The target is a four helix bundle protein from the Bacteroidota/Chlorobiota group.

Target sequence: MHKVENLKIWTKSIALTKAVYLLIASLPKDEKFGLTSQIKRSAVSIPSNIAEGAGRNSNKEFKHFLSIANGSNYELHTQLLLLIELNLIHEEKVQPIIEQCIEIQKMNYVFQQKL

Starting antibody Fv, with heavy (HC) and light (LC) chains each numbered sequentially: VH: EVQLVESGGGLVQPGGSLRLSCAASGFDLGSFKMNWVRQAPGKGLEWVGEIKSRFRGGTTHYAESVKGRFTISRDDSKNSLYLQMNSLKTEDTAVYYCARLGPGEIDPNGEFYGVSPWGQGTTVTVSS VL: DIVMTQTPLSLSVTPGQPASISCKSSQSLVRPGDYIALNWVLQKPGQSPQRLIYEASKRASGVPDRFSGSGSGTDFTLKISRVEAEDVGVYYCMQNYDLYTFGQGTKLEIK

A model of the two together, with the target as the first chain:
Amino acid sequence: MHKVENLKIWTKSIALTKAVYLLIASLPKDEKFGLTSQIKRSAVSIPSNIAEGAGRNSNKEFKHFLSIANGSNYELHTQLLLLIELNLIHEEKVQPIIEQCIEIQKMNYVFQQKL
Amino acid sequence: EVQLVESGGGLVQPGGSLRLSCAASGFDLGSFKMNWVRQAPGKGLEWVGEIKSRFRGGTTHYAESVKGRFTISRDDSKNSLYLQMNSLKTEDTAVYYCARLGPGEIDPNGEFYGVSPWGQGTTVTVSS
Amino acid sequence: DIVMTQTPLSLSVTPGQPASISCKSSQSLVRPGDYIALNWVLQKPGQSPQRLIYEASKRASGVPDRFSGSGSGTDFTLKISRVEAEDVGVYYCMQNYDLYTFGQGTKLEIK
Repeated sequence: MHKVENLKIWTKSIALTKAVYLLIASLPKDEKFGLTSQIKRSAVSIPSNIAEGAGRNSNKEFKHFLSIANGSNYELHTQLLLLIELNLIHEEKVQPIIEQCIEIQKMNYVFQQKL
Repeated sequence: EVQLVESGGGLVQPGGSLRLSCAASGFDLGSFKMNWVRQAPGKGLEWVGEIKSRFRGGTTHYAESVKGRFTISRDDSKNSLYLQMNSLKTEDTAVYYCARLGPGEIDPNGEFYGVSPWGQGTTVTVSS
Repeated sequence: DIVMTQTPLSLSVTPGQPASISCKSSQSLVRPGDYIALNWVLQKPGQSPQRLIYEASKRASGVPDRFSGSGSGTDFTLKISRVEAEDVGVYYCMQNYDLYTFGQGTKLEIK
């Protein structure tokens, strides 16, 4: 088993989730958008699946959960682009968070190749 | 370790053409919106144009002063940004910078940090 | 196009004294989500420009707390509580509401 606190992809995905929550707090407080709920779910799933994989008994299982985490990352990335395309949040506020998504996507892929 | 290095500046006659290059290292240039900014001698900064990330379709926008004469492009395989300048005028004389103008990166607490990189600039002189 | 107007264009300050620079936009820079599309940039002598302030009031990483930004809508202010010798250079406001536009710049000098 791997200690999750030593994984940069986990630490960065926690920071990403926090940044996402701060970002969407600036949206109008109308919960009818639906997109806010989907963004929260996708963001939380990234560190959650990394941590679950780290708690499993084999590197094969770890790879499986890392793959699920990266799927959630691509979903979050798409949802953040929708915030820009729908003019809900200015691109310069969203773009740094998208860049963190991309960094974690790449780091996750590289880490999977080592397993 | 993030760096931007401009090249291709020089002396050119009015009506001429010049192509500037900006080589990026330490990051994937195509994942970011990139900009050209210029500064005429003894003058202030002037935004020239932008190219959006490949995730935003690589769409370009230009200042009115250069629209129709300048073209921004990107080559992902060389991690490089270009500014093609045509029909040059004496008022295009400036130091040209490539830059990321965004607020930086995210720290472990979800706050922005770091410095958005600018190149050192390359000088373009348009004179007879 | 959004026009950015700075005052003063030149400022001479005794070390340790405060400085204040004003920037006015031709239209509101407030976007949905209470995003304020106003930035302050410093170009020190012989150097490339660097962002000091984003979203009108947020300091970029590594910027000393003697720098503060304020304002909303069309009127913005950069304040330096105690000017130091390293603060010399040209200060620009920059809008990122629609594309980018810089103000004319304010040259800060030490008396």

All structures and binding effects described here are computed, and none has been confirmed by experiment.

The first variant has glutamate in place of HC Ser31 and aspartate in place of LC Asn96. The serine makes a backbone hydrogen bond to target Gln95, and the asparagine hydrogen-bonds to target His90 and Glu92. Predicted binding is essentially unchanged, so the starting sequence remains the working design. The glutamate contacts target Ile102 and pairs with Lys106, but the aspartate puts negative charge beside target Glu92, which loses its salt bridge to LC Arg51. These effects may cancel.

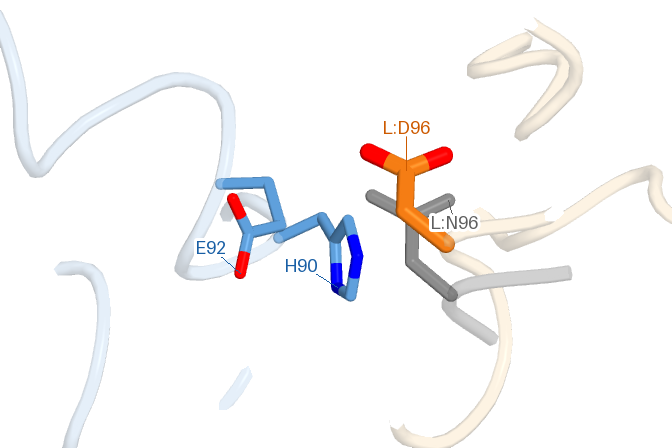
Aspartate in place of LC Asn96 near target His90 and Glu92, with the old side chain gray, the new one orange and target residues blue. Only one of the repeated predictions is pictured each time, with dashes for its possible hydrogen bonds; the description keeps to bonds found in a majority of the models.

Serine in place of HC Asp28, which forms a salt bridge with target Lys106, is combined with leucine in place of LC Glu55, which grazes target Lys93. Predicted affinity falls sharply, and both mutations are dropped. The complex cannot be modelled reliably, so the new contacts are unknown. Removing two acidic groups near target lysines is a plausible cause.

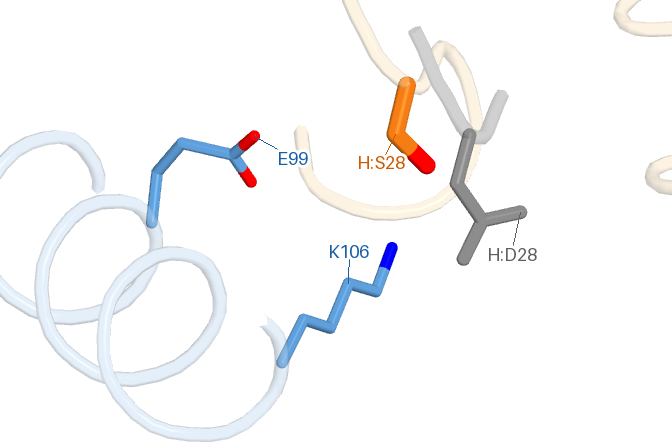
Serine in place of HC Asp28, with target Glu99 and Lys106.

The next variant has aspartate in place of HC Ser31, the partner of target Gln95, and leucine in place of HC Gly104, which lightly touches target Pro96 and Glu99. Computed binding goes up, and this becomes the working design. The aspartate contacts target Ile102 and forms a salt bridge with Lys106, while the leucine only brushes target Pro96. HC Glu50 also no longer sits close to the like-charged target Glu91. Better charge matching probably contributes, although neither mutation is tested alone.

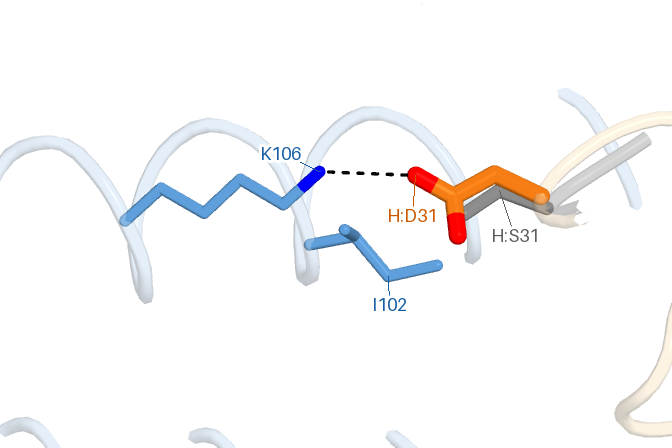
Aspartate in place of HC Ser31, with target Ile102 and Lys106.

Histidine in place of HC Phe32 alters a ring that rests against target Glu99. The mutation is predicted to be neutral and is not kept. Histidine preserves that contact, suggesting that either ring serves, though HC Phe55 loses touch with target Leu81.

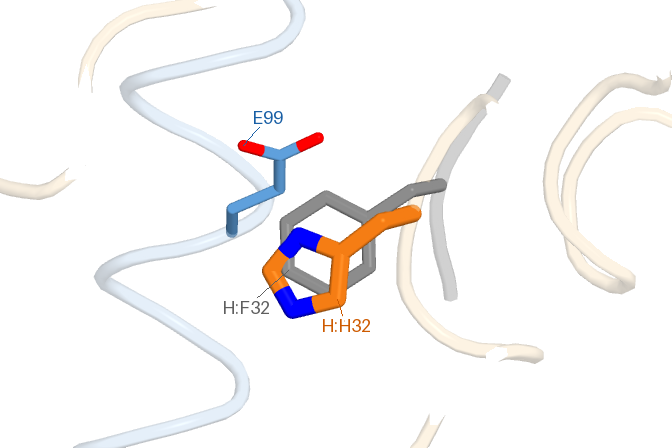
Histidine in place of HC Phe32, with target Glu99.

Another single mutation puts leucine in place of HC Phe112, which lies against target Pro96. Predicted affinity holds steady, and phenylalanine stays. Leucine reaches the same proline, so a nonpolar side chain appears sufficient without an aromatic ring.

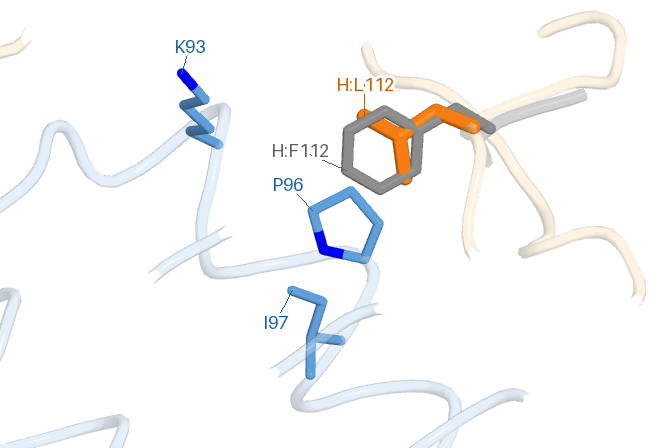
Leucine in place of HC Phe112, with target Lys93, Pro96 and Ile97.

Alanine in place of HC Pro103 accompanies glutamate in place of HC Pro108. The former proline contacts target Gln95 and Pro96, and the latter makes a backbone hydrogen bond to target Lys18. Predicted binding is improved, and both mutations join the working design. The alanine has no consistent contact and the glutamate only grazes target Ala15, but HC Leu104 now settles against target Pro96 and HC Phe112 against target Ile97. Removing two rigid prolines may let CDR-H3 seat its hydrophobic residues better.

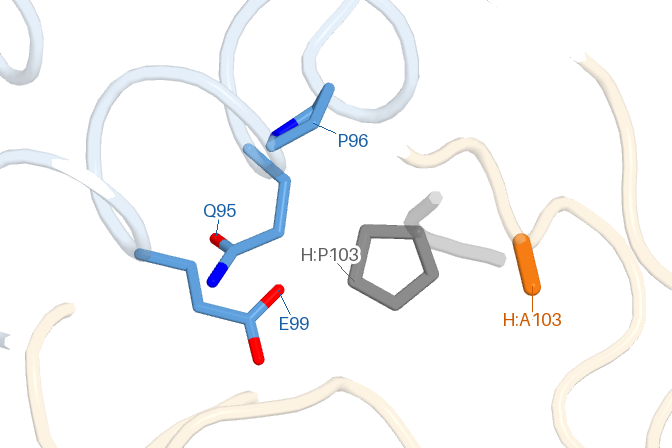
Alanine in place of HC Pro103, with target Gln95, Pro96 and Glu99.

Glutamine is then put in place of HC Gly110, and glutamate in place of HC Phe112. The glycine skims target Ala15, Lys18, Ala19 and Leu22, while the phenylalanine covers target Lys93, Pro96 and Ile97. Computed binding goes down steeply, and the variant is discarded. The glutamine contacts target Leu22, but the glutamate finds no stable partner. HC Ile106 loses target Ala19, and HC Lys33 its salt bridge to target Glu92. Since leucine is tolerated at HC 112, placing a charge at this hydrophobic patch is a likely cause, though the glutamine's bulk may contribute.

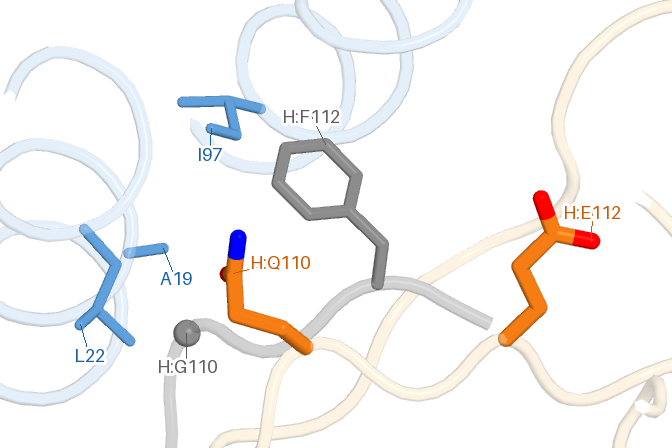
Glutamine in place of HC Gly110 and glutamate in place of HC Phe112, with target Ala19, Leu22 and Ile97 and the old binder overlaid on the new pose.

Tyrosine in place of HC Ile106, which contacts target Ala19, Pro96 and Ile97, is paired with aspartate in place of HC Asn109, which brushes target Lys18. The pair is predicted to be deleterious and is not retained. The tyrosine keeps those contacts and adds target Gln100, while the aspartate remains peripheral. However, HC Phe112 leaves target Ile97, LC Glu55 loses a salt bridge to target Lys93, and target Glu92 switches from HC Lys33 to LC Arg51. The larger ring may displace its neighbours.

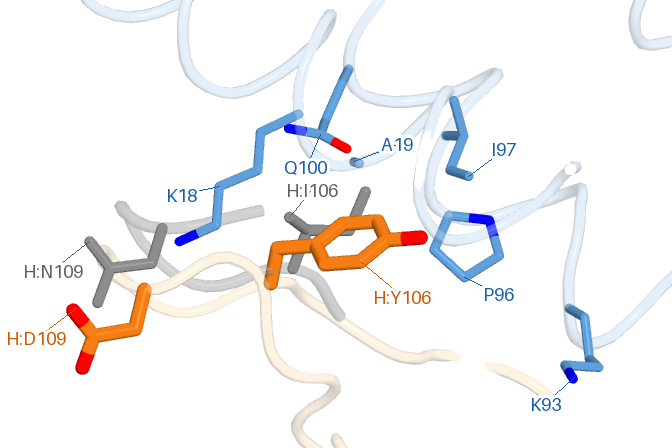
Tyrosine in place of HC Ile106 and aspartate in place of HC Asn109, with target Lys18, Ala19, Lys93, Pro96, Ile97 and Gln100.

A CDR-L1 variant has tyrosine in place of LC Arg31 and lysine in place of LC Tyr35. Both original residues contact target His90; the arginine also hydrogen-bonds to target Asn87, and the tyrosine lies against target Lys93. Predicted affinity falls, so the working design stands. The new tyrosine engages target His90 and Lys93, whereas the lysine contacts only the like-charged Lys93. Salt bridges from HC Lys33 to target Glu91 and LC Glu55 to target Lys93 disappear, as does the contact of HC Ile106 with target Pro96. These losses seem to outweigh gains elsewhere.

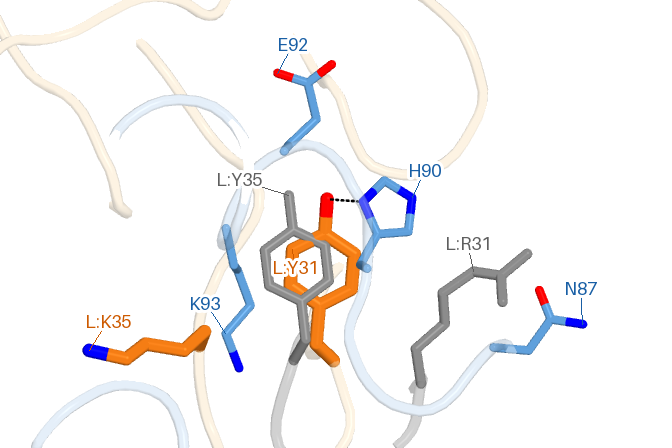
Tyrosine in place of LC Arg31 and lysine in place of LC Tyr35, with target Asn87, His90, Glu92 and Lys93.

Alanine in place of LC Arg31 shortens the side chain that meets target Asn87 and His90. This mutation is predicted to be beneficial and enters the working design. Alanine still touches target His90, and neighbouring LC Pro32 now rests on target Asn87 and Ile89 and forms a backbone-to-backbone hydrogen bond with His90. Target Lys93 loses both an attraction to LC Glu55 and a repulsion from LC Lys58. The small side chain probably lets the loop lie closer.

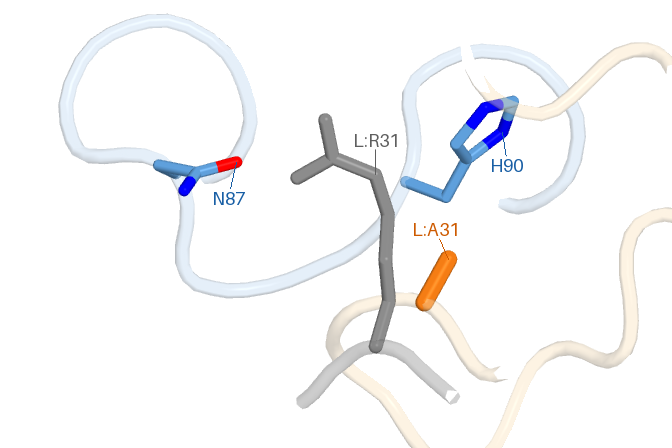
Alanine in place of LC Arg31, with target Asn87 and His90.

Histidine in place of HC Phe32, against target Glu99, returns alongside glutamine in place of HC Glu111, which forms a salt bridge with target Lys18. Computed binding stays level, and neither is adopted. Histidine adds a hydrogen bond to target Glu99, while glutamine merely grazes target Leu22. The lost salt bridge may be minor or offset by the new bond.

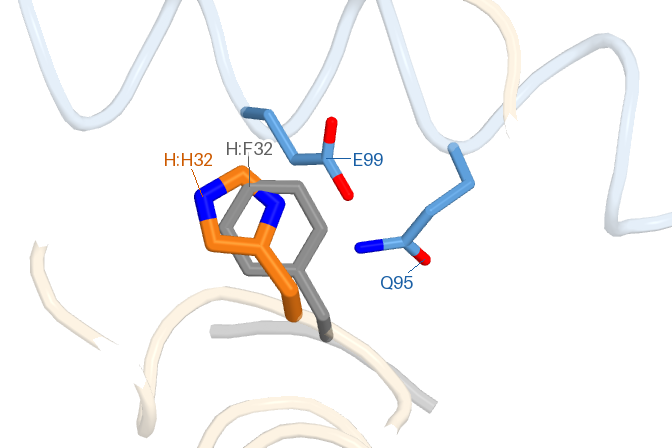
Histidine in place of HC Phe32, with target Gln95 and Glu99.

Asparagine in place of HC Phe32 and valine in place of HC Leu104 alter residues that contact target Glu99 and Pro96, respectively. With predicted binding about the same, the working design is retained. Valine keeps the proline contact, whereas asparagine only skims target Gln95 and Glu99. Alongside small shifts elsewhere, this suggests that a ring at HC 32 is dispensable.

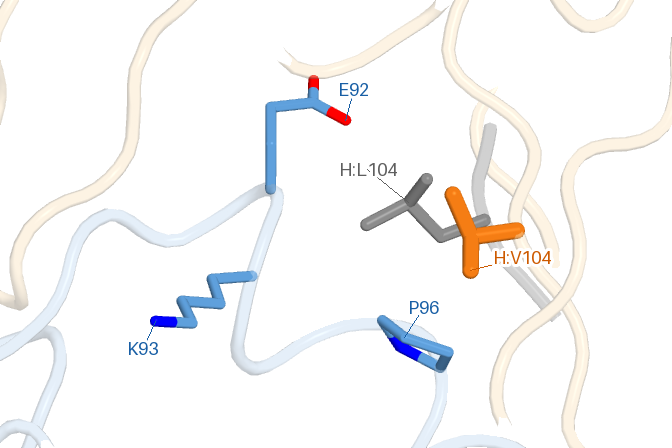
Valine in place of HC Leu104, with target Glu92, Lys93 and Pro96.

Alanine in place of HC Gly110, which skims the target's first helix, is combined with aspartate in place of LC Asn96, a backbone hydrogen-bond partner of target His90. The combination is predicted to be neutral and is set aside. Alanine fits against target Ala15, Lys18 and Ala19. Aspartate keeps the hydrogen bond but again sits beside target Glu92, where repulsion may offset the added packing.

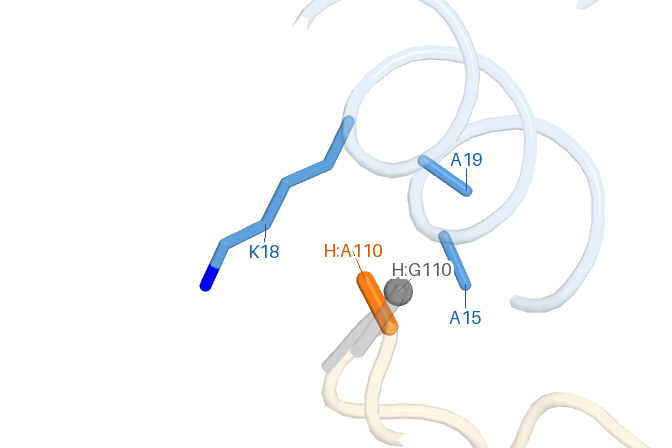
Alanine in place of HC Gly110, with target Ala15, Lys18 and Ala19.

Lysine in place of HC Gly102 comes with histidine in place of LC Tyr100. The glycine lightly touches target Glu92, and the tyrosine hydrogen-bonds to it. Predicted affinity hardly moves, and neither is kept. The lysine forms no salt bridge and the histidine makes no lasting contact, suggesting that this hydrogen bond is not essential.

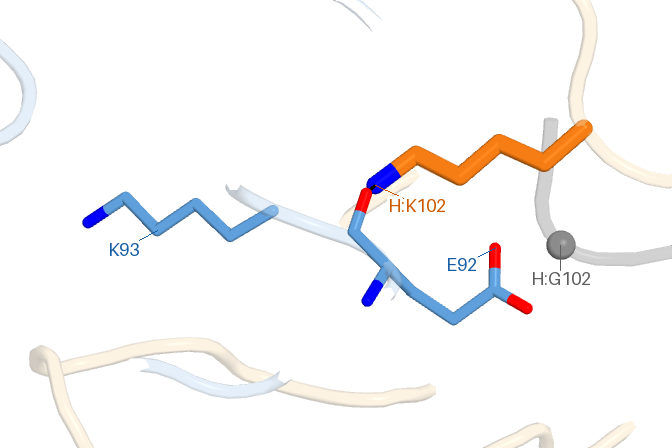
Lysine in place of HC Gly102, with target Glu92 and Lys93.

Leucine in place of HC Gly102, near target Glu92, is tested with phenylalanine in place of LC Tyr97, which makes a backbone hydrogen bond to target His90. Computed binding is much the same, leaving the working design as it is. Leucine does not engage the target and phenylalanine preserves the bond, so the tyrosine hydroxyl appears unnecessary.

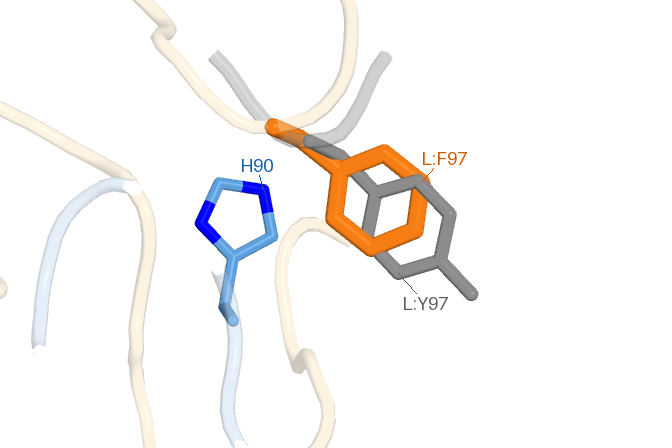
Phenylalanine in place of LC Tyr97, with target His90.

Another variant has leucine in place of both HC Asp31 and LC Pro32. The aspartate engages target Gln95, Ile102 and Lys106, and the proline meets target Asn87, Ile89 and His90. Predicted binding is greatly reduced, and both mutations are rejected. HC Leu31 retains only target Ile102, and HC Arg54 now lies near the like-charged target Lys106. LC Leu32 preserves the proline's contacts, but LC Gly33 loses a backbone hydrogen bond to target Ser26. The missing salt bridge is a likely cause, though a change in CDR-L1 shape may also matter.

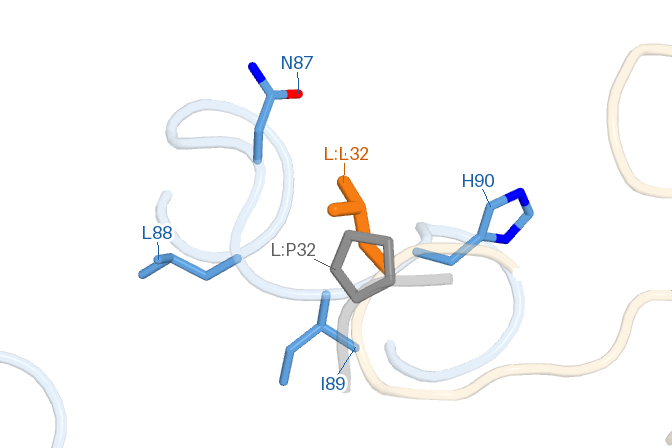
Leucine in place of LC Pro32, with target Asn87, Leu88, Ile89 and His90.

The best design carries HC Asp31, Ala103, Leu104 and Glu108 together with LC Ala31, and its predicted binding is greatly improved over the start.

Final sequence: VH: EVQLVESGGGLVQPGGSLRLSCAASGFDLGDFKMNWVRQAPGKGLEWVGEIKSRFRGGTTHYAESVKGRFTISRDDSKNSLYLQMNSLKTEDTAVYYCARLGALEIDENGEFYGVSPWGQGTTVTVSS VL: DIVMTQTPLSLSVTPGQPASISCKSSQSLVAPGDYIALNWVLQKPGQSPQRLIYEASKRASGVPDRFSGSGSGTDFTLKISRVEAEDVGVYYCMQNYDLYTFGQGTKLEIK

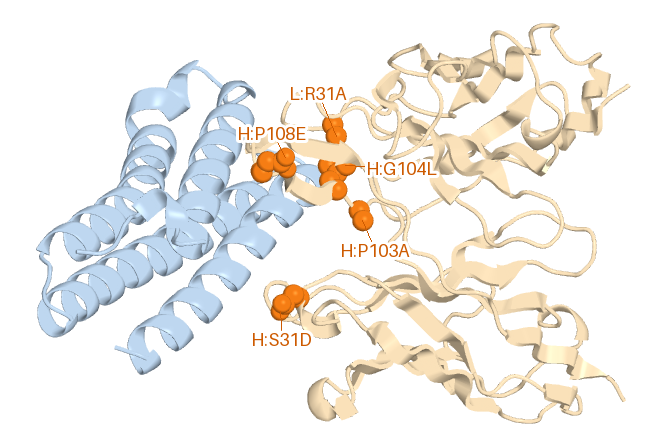
The final complex, with the target pale blue, the binder pale orange and side chains that differ from the start as orange spheres.

The predictions favor acidic residues at HC 28 and 31 facing target Lys106, and nonpolar side chains at HC 104, 106 and 112 over the patch formed by target Ala19, Pro96 and Ile97, preferably without the prolines at HC 103 and 108. They also favor a small residue at LC 31, with LC Pro32, Gly33 and Tyr35 fitting around the target's His90 loop. HC Lys33, Lys52 and Arg56 complement the target's acidic Glu85, Glu91 and Glu92, and HC Phe55 covers target His77, Leu81 and Ile102, although these binder positions are never varied. HC 32 and 102 and LC 96, 97 and 100 appear tolerant of the substitutions tried.

The changes to avoid, all inferred from paired mutations, are removing the acids near target Lys106, placing a charge at HC 112 or lysine at LC 35, and adding much bulk at HC 106 or 110.